# Side-chain variants of a minibinder against bacterial glutaredoxin

The starting design is a helical minibinder of 91 residues that rests its first two helices against a bacterial glutaredoxin. All structures and binding outcomes described here are computed predictions, not laboratory measurements.

Target sequence: MAANIEIYTWSTCPFCIRAKALLDKKQAEYQEYTIDGDDVEREKMAKRANGRRSLPQIFIKDQHIGGCDDLYELEDQGKLDQLLEV

Starting design: SPSSSLKNLSKKERKIVEELAGNFLDYMRDDQRDFIKRKLRKAGIPPTEKIVEKVLKKEKKKHLKEDAKYMKENFGEKLADKFVELVAELQ

Structure prediction before any mutation:
């Protein structure tokens, strides 16, 4: 079964688009929370993201991965495919 | 008064430019800075403020060009220029 993947985004955010492109390339199914203008949801995100308020923020198996560059670093290290597995 | 980058924008356009510029700067200050520190430590380089700021300056230029290209393609040159101007004003 696929790992639980959550990504918080703004709909027009270039970093968010880049991060989703990698997940789509992996054919991963992820839960997207599009939170444009929603300060309550952004604060909820920040509490899970070690205080990070920028978009995107990505969580895999309930672990805070970070943002776009952090996701791509896992891919560059050859660790992303394994993390996306249950 | 609002920034000169924002004076001739509609409310919707201003929201887009403000949100993306703010997110760009927050991302660079927080996510990218931490990312750079981790990469430096893995390379055996102490992540002093001086070294981190040099790398961050280079990464900001790279990412700003990429985001401006995205803005131009999706929102047109006017908003892309205003985005770049606002980032410069706020950093």
């Amino acid at each position: 079964m696929a790992a639980n993947i959550e990504i918080y985004t703004w709909s027009t955010c270039p970093f968010c688009i880049r991060a989703k492109a990698l997940l789509d390339k992996k054919q991963a199914e992820y839960q997207e929370y599009t939170i444009d203008g929603d300060d309550v949801e952004r604060e909820k995100m920040a509490k899970r993201a070690n205080g990070r308020r920028s978009l995107p923020q990505i969580f895999i198996k309930d672990q805070h991965i970070g943002g776009c560059d952090d996701l791509y670093e896992l891919e560059d290290q050859g660790k992303l495919d394994q993390l996306l597995e249950v | 008064s609002p920034s000169s980058s924002l004076k001739n924008l509609s409310k919707k356009e201003r929201k887009i430019v403000e949100e993306l510029a703010g997110n760009f700067l927050d991302y660079m200050r927080d996510d990218q800075r931490d990312f750079i520190k981790r990469k430096l430590r893995k390379a055996g380089i102490p992540p002093t403020e001086k070294i981190v700021e040099k790398v961050l300056k280079k990464e900001k230029k790279k990412h700003l060009k990429e985001d401006a290209k995205y803005m131009k393609e999706n929102f047109g040159e006017k908003l892309a220029d205003k985005f770049v101007e606002l980032v410069a004003e706020l950093q």

On the binder's first helix, Leu20 covers the target's Thr12, Cys13 and Pro14, while Phe24 and Tyr27 meet the target's Phe15. Farther along, the binder's Asp34, Arg38 and Lys39 form salt bridges with target Arg52, Asp70 and Glu73, respectively. The second helix lies against the target from Thr12 to Ile17.

Each mutant is made from the running best, initially the starting design, and is compared with it. All mutations are in the binder.

## Y27F

Tyr27 lies against the target's Phe15 and Ser54 and hydrogen-bonds to the backbone of its Cys68 and Asp69. With phenylalanine here, the mutant scores below the running best. No reliable pose emerges, but the missing hydroxyl suggests that those hydrogen bonds matter.

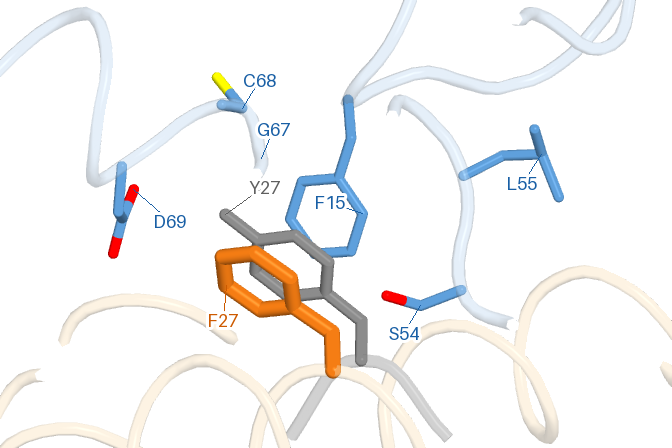
Y27F, with the old side chain in gray, the new one in orange and target residues, including Phe15, Cys68 and Asp69, in blue. Dashes in these pictures mark polar contacts in a single prediction; only those that persist from model to model count as bonds in the text.

## E66D

E66D shortens Glu66, which only grazes the target's Arg18. The result is about level with the running best, and the mutation is not kept. Asp66 makes no lasting target contact, and there was probably little to lose.

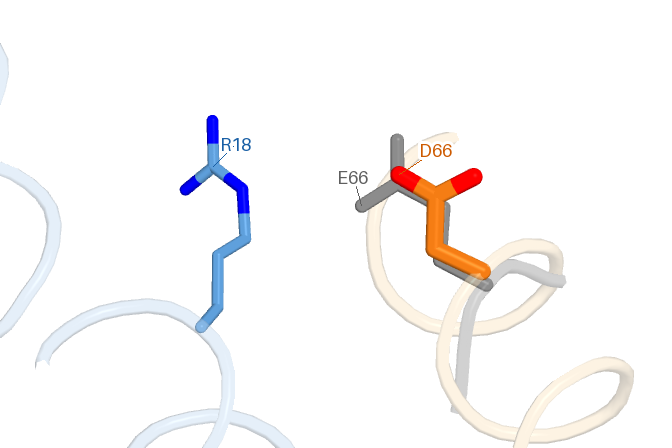
E66D beside the target's Arg18.

## D31S

Asp31 forms a salt bridge with the target's Arg52, hydrogen-bonds to its Ser54 and Gln57, and sits near its Asp70. The serine mutant scores above the starting design and becomes the running best.

Ser31 gives up the salt bridge but retains both hydrogen bonds, and the binder's Asp26, Met28 and Asp30 gain packing contacts. A small, neutral side chain may suit this site because it bonds to the same partners without repelling target Asp70.

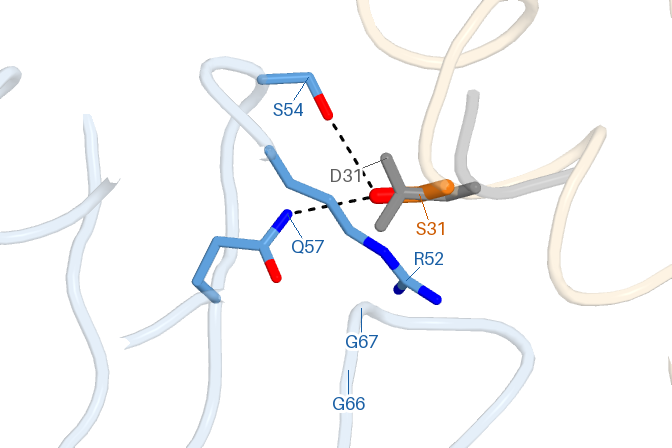
D31S among the target's Arg52, Ser54 and Gln57.

## H63D

His63, on the second helix, rests on the target's Phe15. Changing it to aspartate leaves the ranking essentially unchanged, so histidine stays. Asp63 still meets that ring, which may explain the tolerance, although its charge lies near target Asp69.

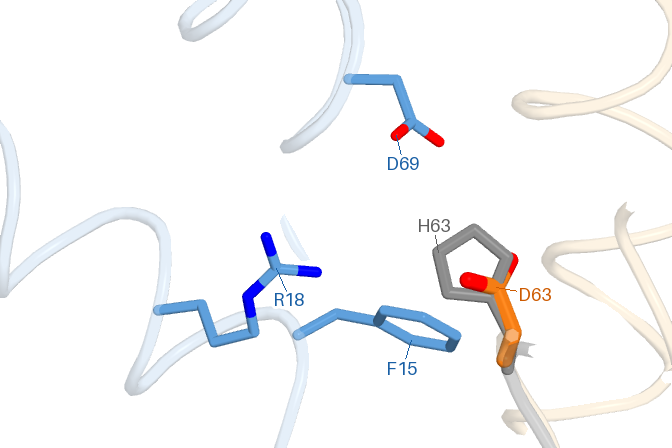
H63D with the target's Phe15, Arg18 and Asp69.

## D30E

D30E lengthens Asp30, which touches the target's Arg52 and hydrogen-bonds to its Ser54 side chain and the backbone of Arg53 and Ser54. This mutant scores below the running best. Glu30 holds the same contacts, but the neighboring Ser31 loses its hydrogen bond to target Ser54. The extra methylene may therefore disturb the fit around it.

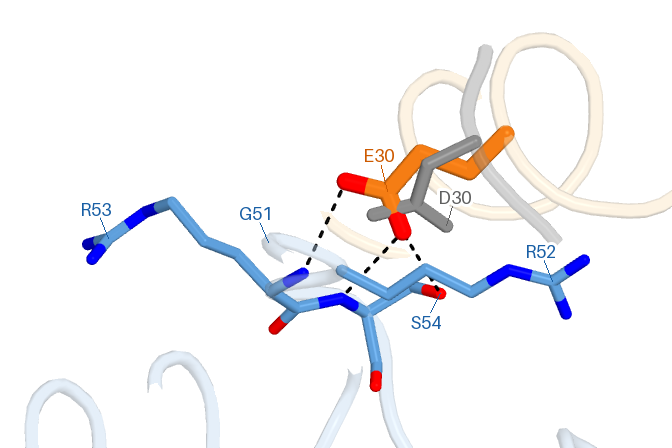
D30E against the target's Arg52, Arg53 and Ser54.

## F24S and Y27W

Phe24 and Tyr27 both contact the target's Phe15, and the tyrosine also bonds to the target backbone at Cys68 and Asp69. Replaced by serine and tryptophan, they give a design that scores below the running best.

The binder shifts. Ser24 only brushes target Pro14, and Trp27 bonds to the backbone of target Leu55, which the binder's Asn23 releases. Lost aromatic packing or rerouted hydrogen bonds could each be responsible.

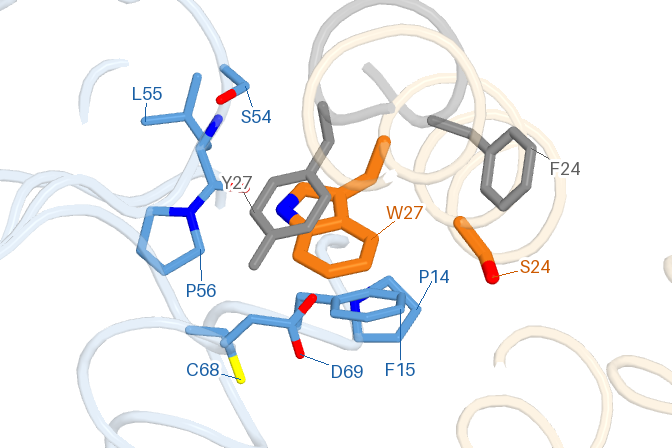
F24S and Y27W near the target's Pro14, Phe15 and Leu55.

## F35Y

F35Y adds a hydroxyl to Phe35, whose ring spans the target's Asp69, Asp70 and Glu73. The mutant scores far below the running best and cannot be placed with confidence. There may be no room for the hydroxyl, though no contacts are available to confirm this.

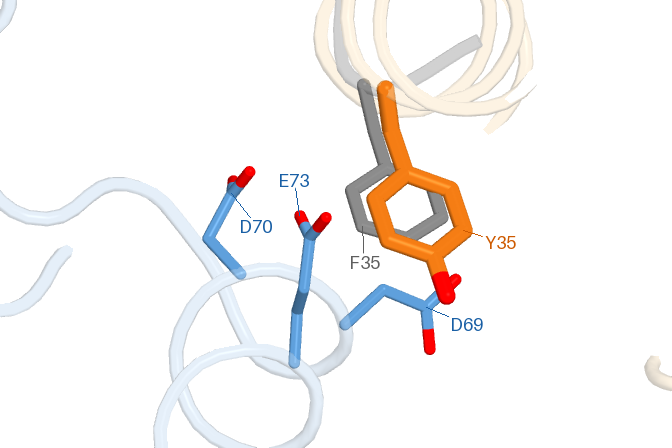
F35Y beside the target's Asp69, Asp70 and Glu73.

## N23Y

Asn23 sits against the target's Trp10 and Leu55 and hydrogen-bonds to the latter's backbone. Tyrosine in its place scores far below the running best. The pose is uncertain, but a bulky ring plausibly crowds a site that accommodates a small amide.

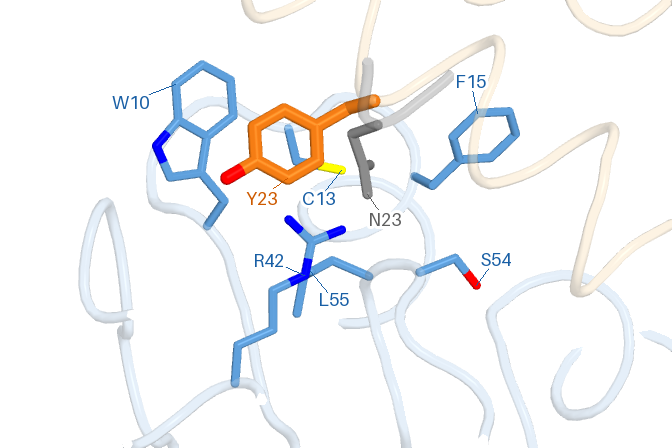
N23Y with the target's Trp10, Cys13 and Leu55.

## F24I and S31T

This mutant puts isoleucine in place of Phe24, which touches target Phe15, and threonine in place of Ser31, which bonds to target Ser54 and Gln57. It scores far below the running best and yields no dependable pose. Both new residues branch at the beta carbon, which can be awkward in a helix, but their effects cannot be separated.

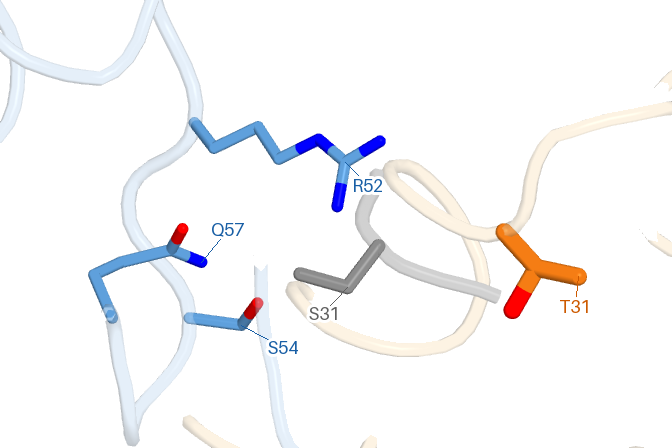
S31T near the target's Arg52, Ser54 and Gln57.

## F35K and K42D

Lysine replaces Phe35 over the target's Asp69, Asp70 and Glu73, and aspartate replaces Lys42, which scarcely reaches target Glu73 and Gln77. Together they score far below the running best.

Lys35 forms a salt bridge with target Asp69, while Asp42 has no stable partner. Taken with F35Y, this suggests that position 35 needs the fit of a plain phenyl ring even on an acidic surface, although K42D may share the blame.

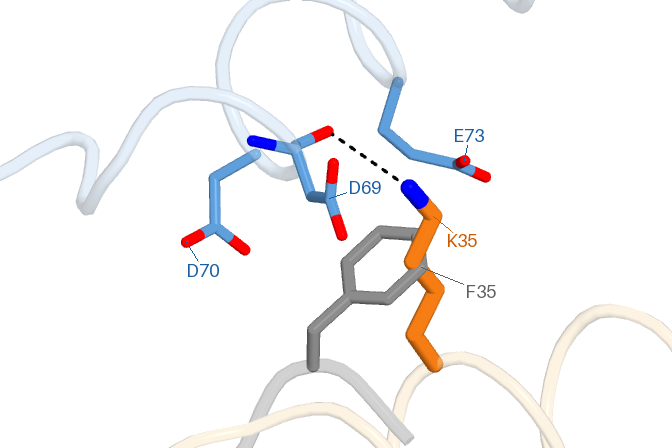
F35K facing the target's Asp69, Asp70 and Glu73.

## Q32K

Gln32 hydrogen-bonds to the target's Asp69. With lysine here, the design scores far above the running best and takes its place, now carrying D31S and Q32K.

Lys32 lies along target Asp69 and forms a salt bridge with it, although the binder's Phe24 loses its contact with target Phe15. The gain probably comes from bringing positive charge to the acidic patch while the binder's Phe35 stays in place.

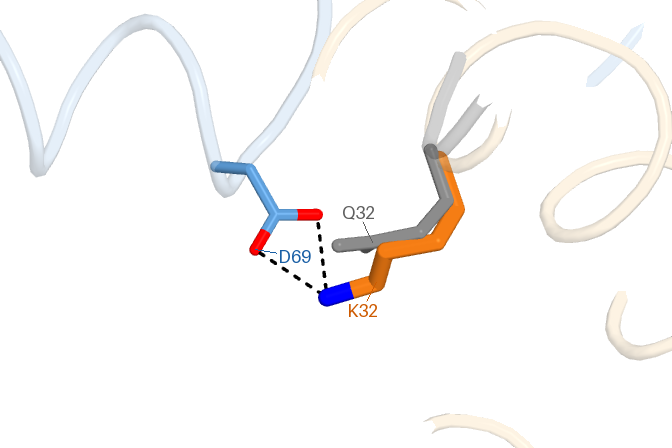
Q32K beside the target's Asp69.

## L20H and Y27F

Leu20, now touching target Pro14, becomes histidine, and Tyr27, bonded to target Cys68 and Asp69, becomes phenylalanine. The pair scores far below the running best, with no trustworthy pose. Y27F was already unfavorable alone. A polar ring against the proline may add to the cost, but L20H is not tested separately.

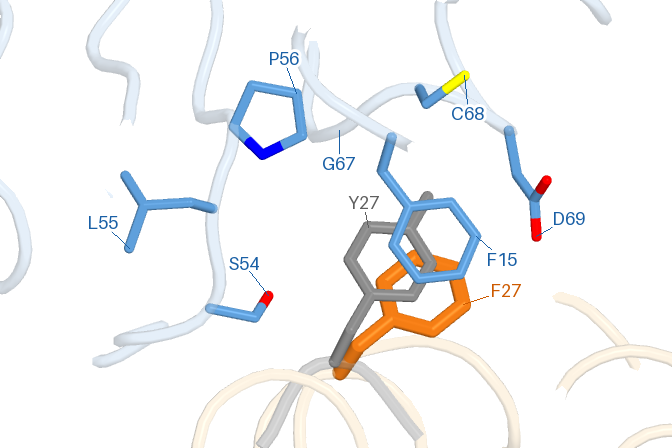
Y27F among the target's Phe15, Leu55, Cys68 and Asp69.

## H63D and D67N

His63 contacts the target's Phe15, while Asp67 touches target Pro14 and forms a salt bridge with target Arg18. Changed to aspartate and asparagine, respectively, they score above the running best, and both mutations are carried forward.

Asp63 takes over the salt bridge, and Asn67 nestles against the target's Pro14, Phe15 and Arg18, hydrogen-bonding to the arginine. On the first helix, Asn23 trades target Leu55 for the backbone of target Thr12. Since H63D alone made little difference in an earlier design, the benefit likely comes from D67N or from the combination.

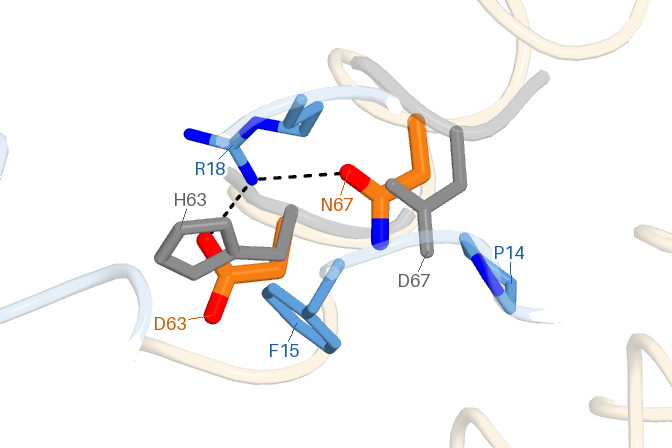
H63D and D67N near the target's Pro14, Phe15 and Arg18, with the old binder laid onto the new pose.

## M71V

Met71 reaches the target's Pro14 and Ile17. Valine scores about the same as the running best and is not adopted. Val71 touches only the proline, suggesting that the longer reach contributes little.

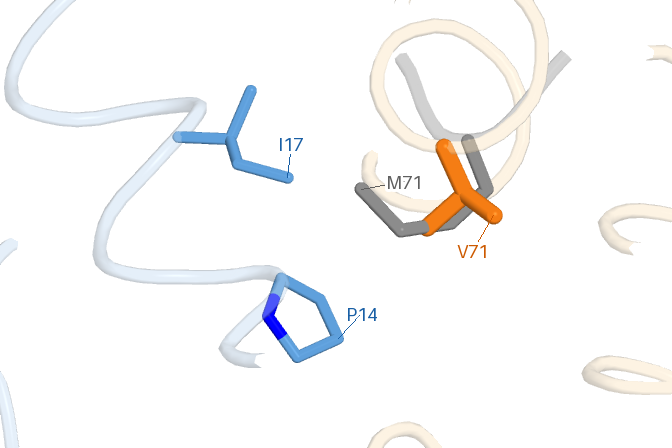
M71V with the target's Pro14 and Ile17.

## K32Y

K32Y replaces the lysine paired with the target's Asp69. The mutant scores far below the running best. Tyr32 still leans on the aspartate but forms no salt bridge, and the binder's Asp26 loses its own bridge to target Arg42. With glutamine and tyrosine both trailing lysine, positive charge appears to be what counts here.

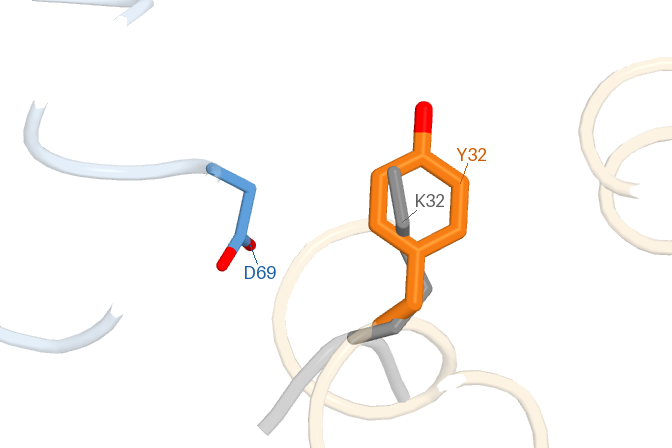
K32Y next to the target's Asp69.

## N67E

Asn67 contacts the target's Pro14 and Phe15 and hydrogen-bonds to its Arg18. Glutamate at this position scores below the running best. Glu67 stays on the two rings but loses the arginine despite their opposite charges, and contacts along the first helix rearrange. The longer side chain may be poorly placed to use its charge.

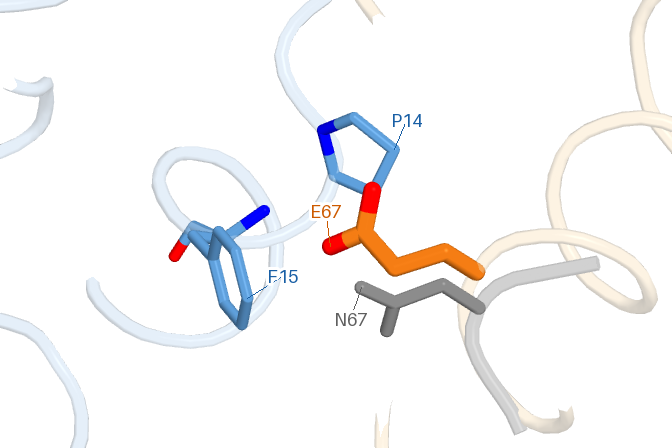
N67E by the target's Pro14 and Phe15, with the old binder laid onto the new pose.

## D30E and Y70V

Glutamate replaces Asp30, which grips the target loop from Arg52 to Ser54, and valine replaces Tyr70, which covers target Ile17, Arg18 and Ala21. The resulting design scores below the running best.

Glu30 lacks the salt bridge that Asp30 now makes with target Arg52, and Val70 no longer reaches target Ala21. D30E was unfavorable alone and could account for the drop, so the effect of Y70V remains unclear.

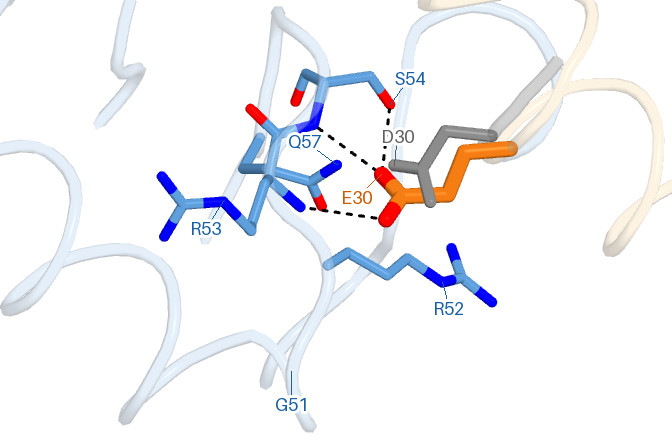
D30E with the target's Arg52, Arg53, Ser54 and Gln57.

## The final design: D31S, Q32K, H63D and D67N

The best design of the series carries these four mutations. It scores far above the starting design, and its interface is predicted with confidence.

Final design: SPSSSLKNLSKKERKIVEELAGNFLDYMRDSKRDFIKRKLRKAGIPPTEKIVEKVLKKEKKKDLKENAKYMKENFGEKLADKFVELVAELQ

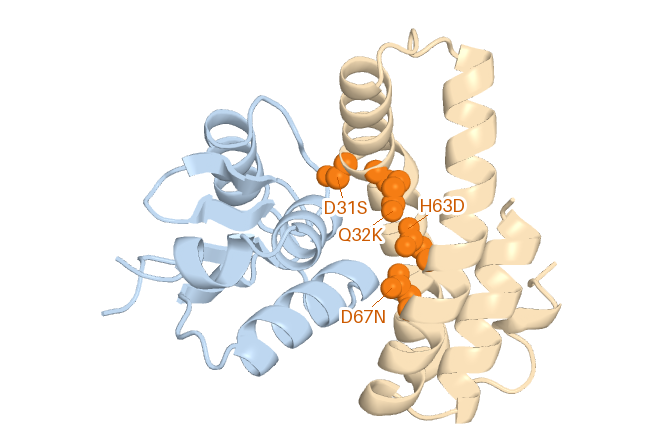
The final complex, with the target in pale blue, the binder in pale orange and the side chains changed by D31S, Q32K, H63D and D67N as orange spheres.

## What this target wants from a binder

The predictions favor a first helix with tyrosine at 27, where one side chain can both cover target Phe15 and bond to the backbone of target Cys68 and Asp69. The acidic patch of target Asp69, Asp70 and Glu73 is best met by lysine at 32 and phenylalanine at 35. Against the target's loops, short polar side chains do best: asparagine at 23, aspartate at 30 and serine at 31. Leucine at 20 and phenylalanine at 24 supply nonpolar packing, though they were changed only in double mutants.

On the second helix, the predictions favor aspartate at 63 together with asparagine at 67, both engaging target Phe15 and Arg18. Positions 66 and 71 tolerate the shorter side chains tried.

The changes to avoid are removing the hydroxyl at 27, adding bulk at 23 or 35, losing the positive charge at 32, and lengthening 30 or 67 to glutamate. An opposite charge appears to improve predicted binding only when it reaches its partner without displacing a well-fitted group.